# Designing a minibinder against an HxlR-type helix-turn-helix protein

The binder covers a surface with two characters: helices and strands rich in charged and polar side chains, and beside them a loop of valines and prolines. This surface belongs to an HTH hxlR-type domain-containing protein from Bacillales, and the binder is a helical minibinder of 84 residues.

Target sequence: MNPQLCRVDDALQILVGKWKPIILLHLLEEDTLRFSELKRLIPGITQKMLTNQLRDLEEEDIIERVVYPVVPPKVEYSITEYGRTLHPILDAMHAWGTNHLQRKEAKHK

Starting binder sequence: SEYELSPEEEYEYDAAVDLNYDISQRKYRRFRKMARERGISDEKADKAFIDLLKLMYRLGLPEEELSEEIYRLMDKMLDEAAAQ

Predicted starting complex, target first:
């Protein structure tokens, strides 16, 4: 691969940050989640943080947001078919991070 | 319209409604009763309630109990709905 043609930076711009991988893993586990359900599943995330992350992910077509025509209005979030293609990438990152942590812990013994 | 929200406001508004959905449902039941007492159609009452929720979001009103201010806003929305 020619490093100047590498698109890793574009992928990182989607996945960078503390919250987006965690949000996507929950959406991969569940079919559809409401805002309050996501917030409960992710300790420490604020309403503003979660809103910003979901908006970013929807803009990139990684999740979809559906507003139902009921009163009071109901909104649900789901991962898109395109978003599901991130699952192997997230799995690889988790595996690498797990191994890296074990390596660090072995050095402290 | 007077109650139209920007795209960013819509995201924050949706989150606020969902976090307090039980309270919003109680407000809705009270509002529908008030509308029926005034002879306002269910369709007009529903539209007016959605407008009320957006107005409350813009005013930064608490998502908790009914207050004198919330009742005044309900009356305002119902008066407007009746005038249509």
């Amino acid at each position: 691969m020619n490093p100047q043609l590498c698109r890793v930076d574009d992928a990182l711009q989607i996945l960078v940050g503390k919250w987006k991988p965690i949000i996507l893993l929950h959406l991969l586990e569940e079919d559809t989640l409401r805002f309050s359900e996501l917030k409960r599943l992710i300790p420490g995330i604020t309403q503003k943080m979660l809103t910003n992350q979901l908006r970013d992910l929807e803009e990139e077509d990684i999740i979809e947001r559906v507003v139902y025509p009921v009163v009071p209005p109901k909104v649900e979030y789901s991962i898109t078919e395109y978003g599901r293609t991130l699952h192997p990438i997230l799995d690889a990152m988790h595996a690498w991070g797990t191994n890296h942590l074990q390596r660090k812990e072995a050095k402290h013994k | 319209s007077e109650y139209e929200l920007s795209p960013e406001e819509e995201y924050e508004y949706d989150a606020a409604v969902d976090l307090n959905y039980d309270i919003s449902q109680r407000k809705y039941r009270r509002f529908r009763k008030m509308a029926r007492e005034r002879g306002i159609s269910d369709e007009k009452a529903d539209k007016a309630f959605i407008d009320l929720l957006k107005l409350m979001y813009r005013l930064g009103l608490p998502e908790e109990e009914l207050s004198e201010e919330i009742y005044r806003l309900m009356d305002k929305m119902l008066d407007e709905a009746a005038a249509q």

All structures and binding effects described here are predicted by computation, not measured in a laboratory. Each variant is made from the best design so far and compared with it. Edits always refer to the binder.

## Helices 1 and 3 of the binder

What does D46Y, in helix 3, do to binding? Prediction: the predicted affinity falls sharply. Aspartate rests against target V71, while tyrosine also reaches P69 and V70 and hydrogen-bonds to the P69 backbone. However, binder Y11, V17 and Y28 each lose a contact, so the local gain may come at the expense of the wider fit.

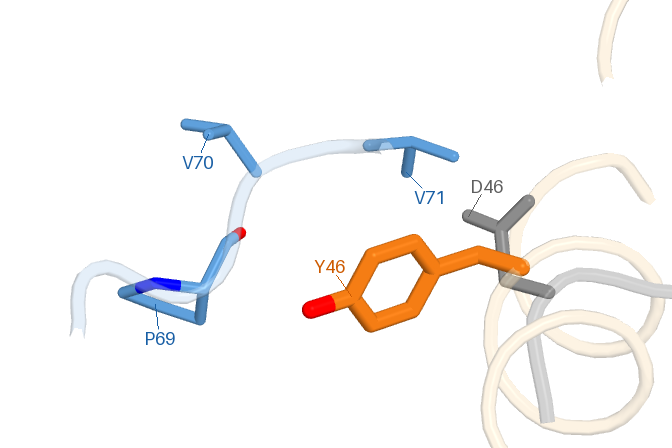
D46Y beside target P69, V70 and V71, with the old side chain in gray, the new one in orange and target residues in blue. Throughout, dashed lines are the polar contacts of just the one model drawn; a bond that most other predictions lack is treated as absent in the text.

How does E12L in helix 1 fare together with L53V in helix 3? Prediction: the variant is far less likely to bind, by the model. Originally, E12 lies against target T51, and L53 grazes target P72 and P73. The variant cannot be placed reliably, and either edit could be responsible.

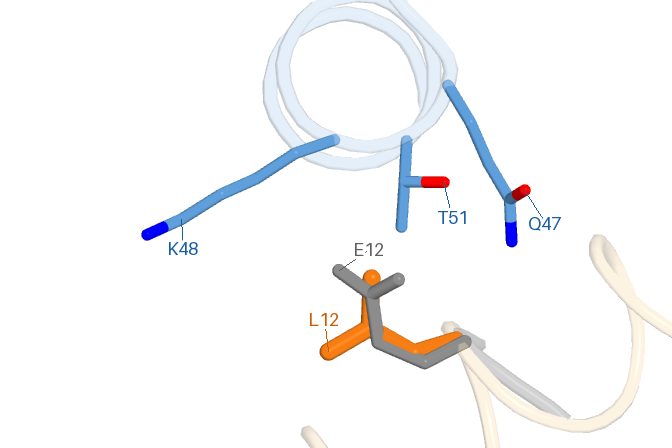
E12L with target Q47, K48 and T51.

What about A15V with D18E, both in helix 1? Prediction: a large decrease in predicted affinity. Valine keeps alanine's contacts with target F35 and Q47. Glutamate keeps the salt bridge to target R34 and a hydrogen bond to S36, but loses the bond to the S36 backbone. Its extra carbon may spoil that geometry, though the valine could also contribute.

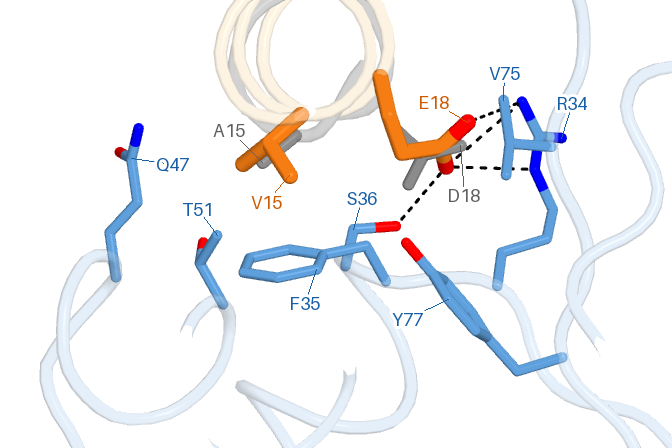
D18E and A15V among target R34, F35, S36, Q47 and T51.

Does D46W suit helix 3? Prediction: the predicted affinity drops steeply. Tryptophan touches only target V71, as aspartate does, while binder Y28 and F49 lose target P72, and V17 loses P73. Like tyrosine, it removes a negative charge and appears to disturb the packing around the loop.

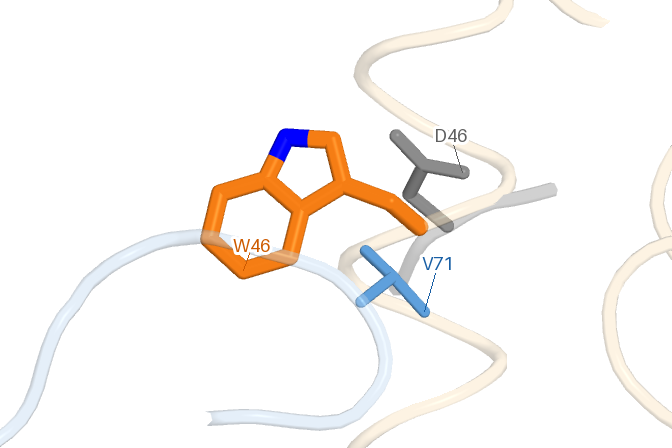
D46W beside target V71.

What happens with A15M? Prediction: by the model, binding becomes much less likely. Alanine sits against target F35 and Q47, and with methionine no dependable binding arrangement emerges. The longer side chain may be hard to accommodate in this version of the binder.

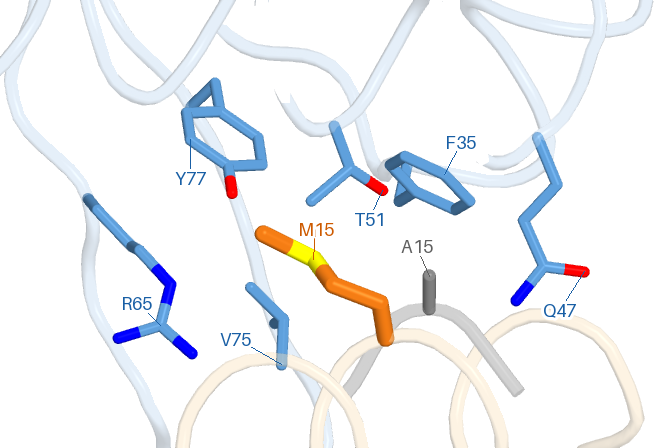
A15M with target F35, Q47, T51 and R65.

## The helical face and the valine-proline loop

What follows from Y11F in helix 1 plus Y28N in helix 2? Prediction: the predicted affinity is about the same. Without its hydroxyl, residue 11 loses the hydrogen bond to target E58. It also leaves T51, but lies against L54, R55, E58 and R65. Asparagine only brushes target V71, where Y28 covers both V71 and P72. The pair is tolerated but not kept.

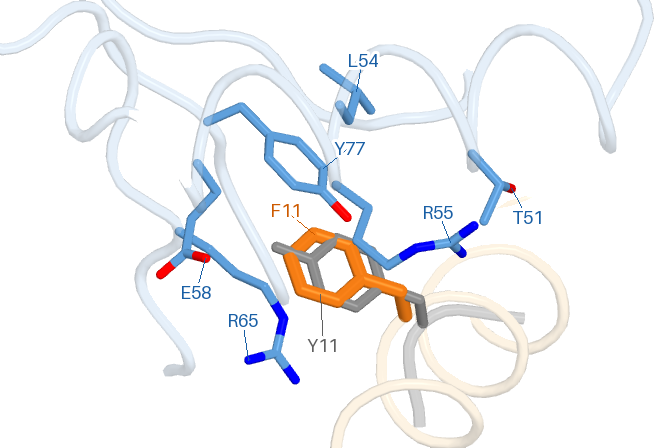
Y11F among target T51, L54, R55, E58 and R65.

And L19E in helix 1 with L53I in helix 3? Prediction: the predicted affinity decreases greatly. L19 ordinarily covers target F35, S36 and Q47, while L53 hardly meets the loop. The model finds no trustworthy placement for the variant. A charge against the F35 ring is a plausible cause, but the edits are not separated.

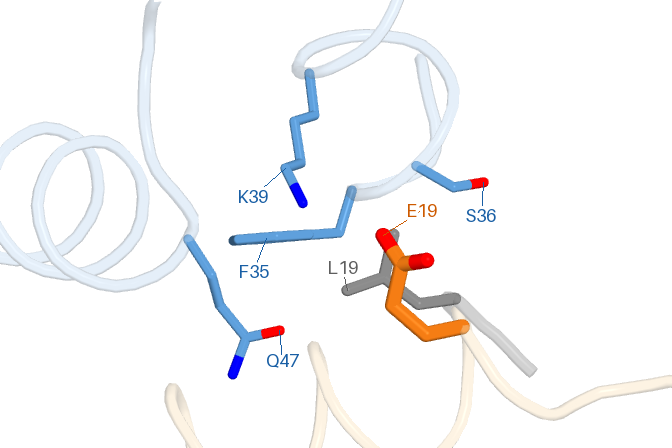
L19E with target F35, S36, K39 and Q47.

What does S24A do in helix 2? Prediction: the predicted affinity rises. Serine and alanine both touch target P72, so no new contact explains the gain. Alanine favors helices, and its methyl probably suits the nonpolar proline ring better than a hydroxyl does. S24A is carried forward.

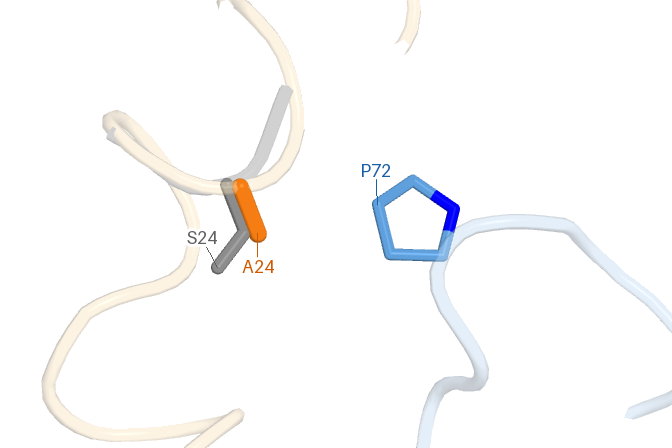
S24A beside target P72.

What is the effect of D14V in helix 1? Prediction: the variant is more likely to bind, by the model. Aspartate forms a salt bridge with target R65 and touches V75. Valine gives up the bridge and nestles against both V67 and V75. Binder Y11 also gains hydrogen bonds involving target R55 and R65, and D18 reaches V75. Nonpolar packing on these strands seems worth more here than the charge pair. D14V joins S24A in the best design so far.

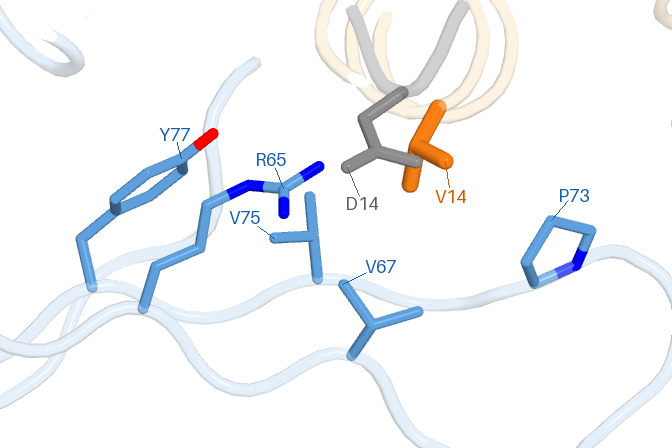
D14V with target R65, V67 and V75.

How do Y13R in helix 1 and D46N in helix 3 fare together? Prediction: a steep fall in predicted affinity. Residue 13 still skims target P73 and residue 46 still meets V71, while binder Y11 loses its backbone hydrogen bond to target R65. That hardly explains so large an effect. Both edits make the binder more positive, which may be unfavorable against a surface rich in lysine and arginine.

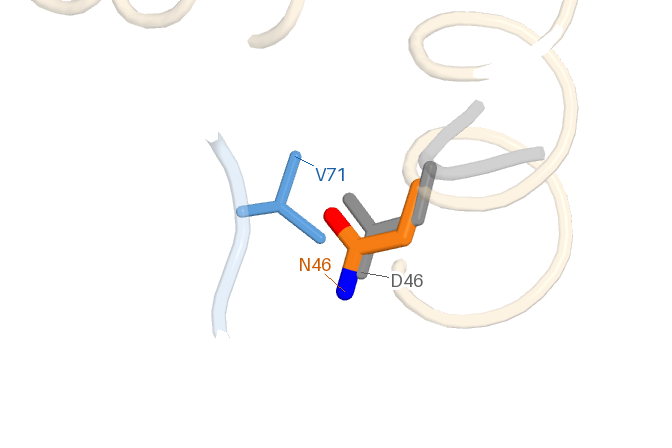
D46N beside target V71.

## Helix 1 around target F35 and Q47

Does A16Y make a difference? Prediction: the predicted affinity holds roughly steady. Tyrosine, like alanine, makes only glancing contact with target Q47. Small gains on the target loop accompany the loss of binder L19's contact with target K39. The ring seems to find little to engage, and alanine stays.

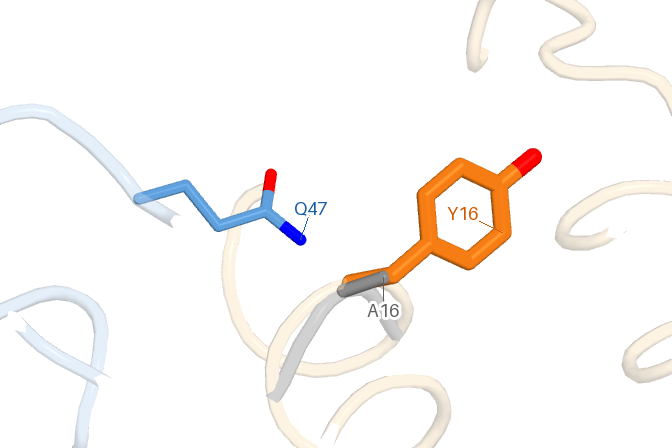
A16Y near target Q47.

What about A15L? Prediction: the variant is about as likely to bind, by the model. Alanine now touches only target F35, whereas leucine also reaches T51, V75 and Y77. Binder V14 gains target P73, but Y11 loses its hydrogen bond to the R55 backbone. Filling the space brings no net benefit, so the edit is dropped.

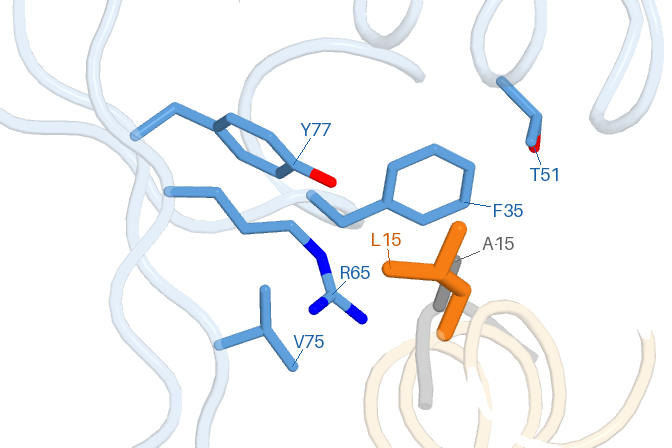
A15L among target F35, T51, V75 and Y77.

How does L19I compare? Prediction: there is little change in predicted affinity. Isoleucine retains target F35 but gives up S36, K39 and Q47, while binder E8 gains a salt bridge to target K48. Covering F35 may be this position's main job. Leucine remains.

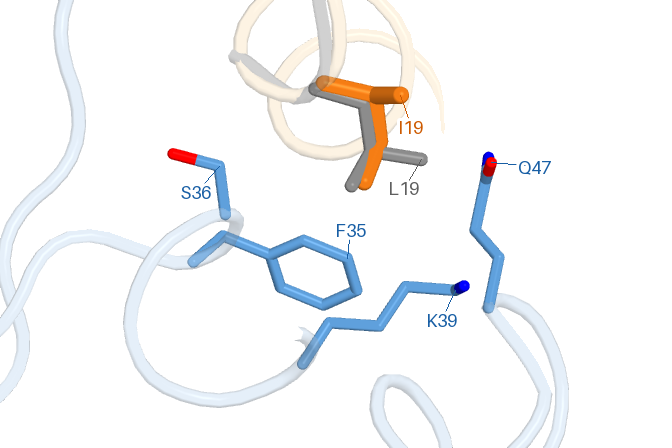
L19I with target F35, S36, K39 and Q47.

What does A15M do now that the binder carries S24A and D14V? Prediction: the predicted affinity is essentially unchanged. Methionine adds target T51 to alanine's F35 contact, with the same shifts at binder V14 and Y11 that leucine causes. It is not kept. Since this edit is very damaging in the starting design, its effect evidently depends on the rest of the binder.

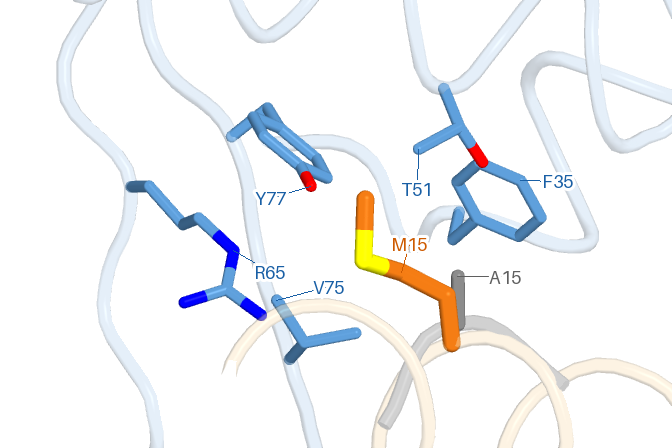
A15M with target F35, T51, V75 and Y77.

What happens with D18M? Prediction: the model makes binding far less likely. Aspartate pairs with target R34 and hydrogen-bonds to S36 and to the backbones of F35 and S36. Methionine has no carboxylate to reproduce that network, which probably explains why no credible complex is found.

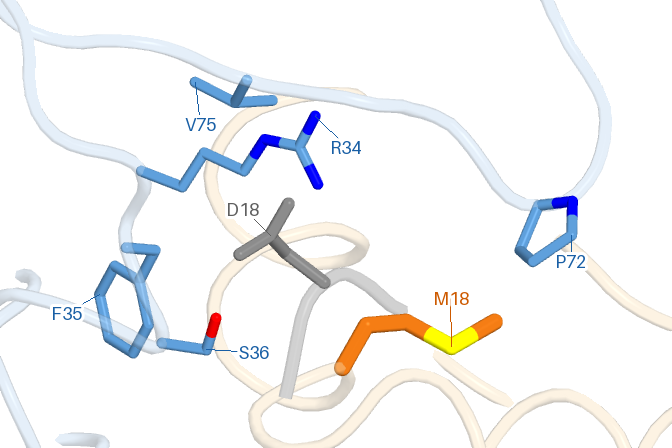
D18M with target R34, F35, S36 and V75.

Does A16R shift the outcome? Prediction: the predicted affinity stays about level. Arginine makes fuller contact with target Q47 than alanine does, and target P73 trades binder I50 for V17. This peripheral position tolerates a positive charge without benefiting, and the edit is left behind.

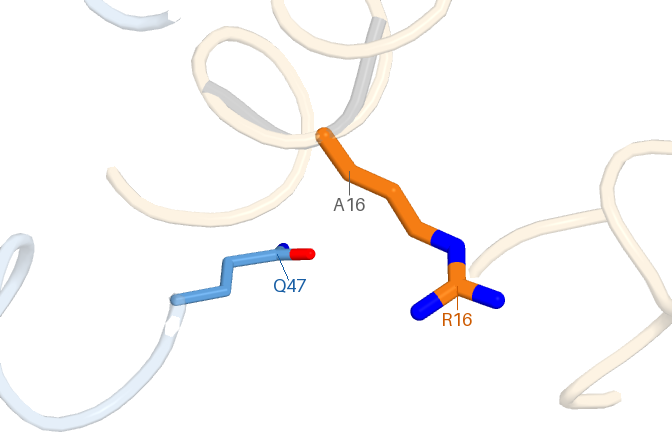
A16R beside target Q47.

What comes of A15D with I23K in helix 2? Prediction: the predicted affinity increases. Aspartate keeps alanine's contact with target F35, adds hydrogen bonds to T51 and Y77, and forms a salt bridge with R65, the former partner of binder D14. Binder Y11 loses its bond to the target R55 backbone. Residue 23 has no lasting target contact as either isoleucine or lysine. The new polar network is the likelier cause, although neither edit is tested alone. Both are carried forward.

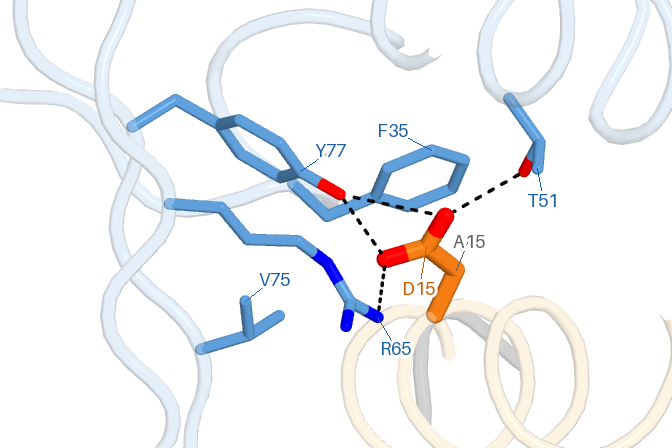
A15D among target F35, T51, R65 and Y77.

How does D18I fare in this design? Prediction: the predicted affinity falls a long way. Isoleucine still touches target F35 and V75, but aspartate's salt bridge and hydrogen bonds disappear. Binder E12 also loses a salt bridge to target K48, and D15 its bond to T51. This suggests that D18 helps position the whole helix.

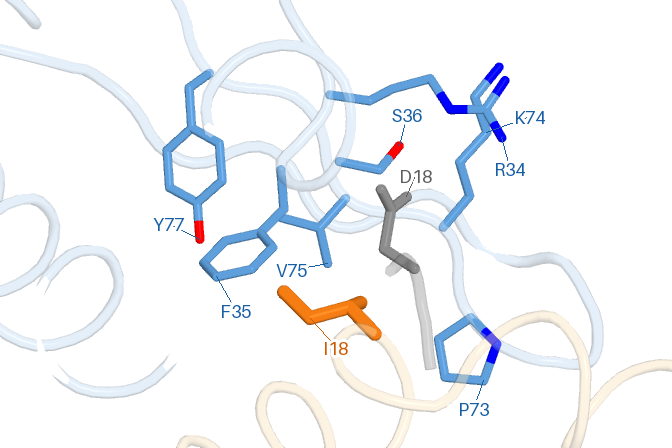
D18I with target R34, F35, S36 and V75.

And A16L? Prediction: the model rates binding about equally likely. Leucine leans on target Q47, which alanine scarcely reaches, and binder E12 gains a hydrogen bond to Q47. As with tyrosine and arginine, the larger side chain brings no clear advantage, so alanine stays.

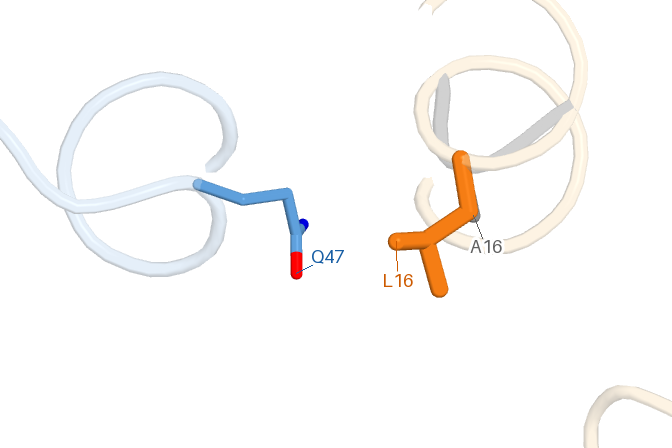
A16L beside target Q47.

## What the target wants from a binder

The best design overall carries D14V, A15D, I23K and S24A. Its predicted affinity is far higher than that of the starting design, and its interface is modelled with confidence.

Final binder sequence: SEYELSPEEEYEYVDAVDLNYDKAQRKYRRFRKMARERGISDEKADKAFIDLLKLMYRLGLPEEELSEEIYRLMDKMLDEAAAQ

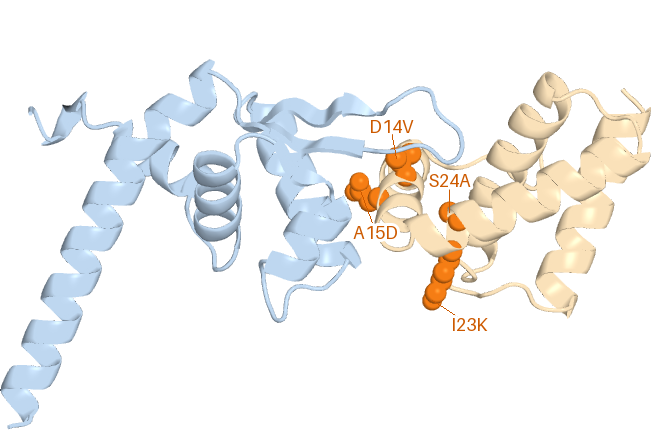
The whole final complex, with the target in pale blue, the binder in pale orange and the side chains that differ from the start as orange spheres.

Along binder helix 1, the predictions favor short acidic side chains facing the target's arginines and hydroxyl groups: D18 at R34 and S36, and D15, introduced together with K23, at T51, R65 and Y77. They favor nonpolar side chains alongside these, with V14 on target V67 and V75, and leucine or isoleucine at position 19 on target F35. Binder Y11 lies across target R55 and R65, though its hydroxyl appears dispensable, while E8 and E12 pair with target K48. Position 16 accepts varied side chains without gain.

At the target's valine-proline loop, the predictions favor a small nonpolar residue at binder position 24, amid the packing supplied by Y21, Y28, F49 and I50. They argue against replacing D18, placing a large aromatic ring at position 46 or, less certainly, removing the charge of D46. Extra contacts alone are a poor guide: on this surface, the predictions favor side chains whose size and chemistry match their particular partners.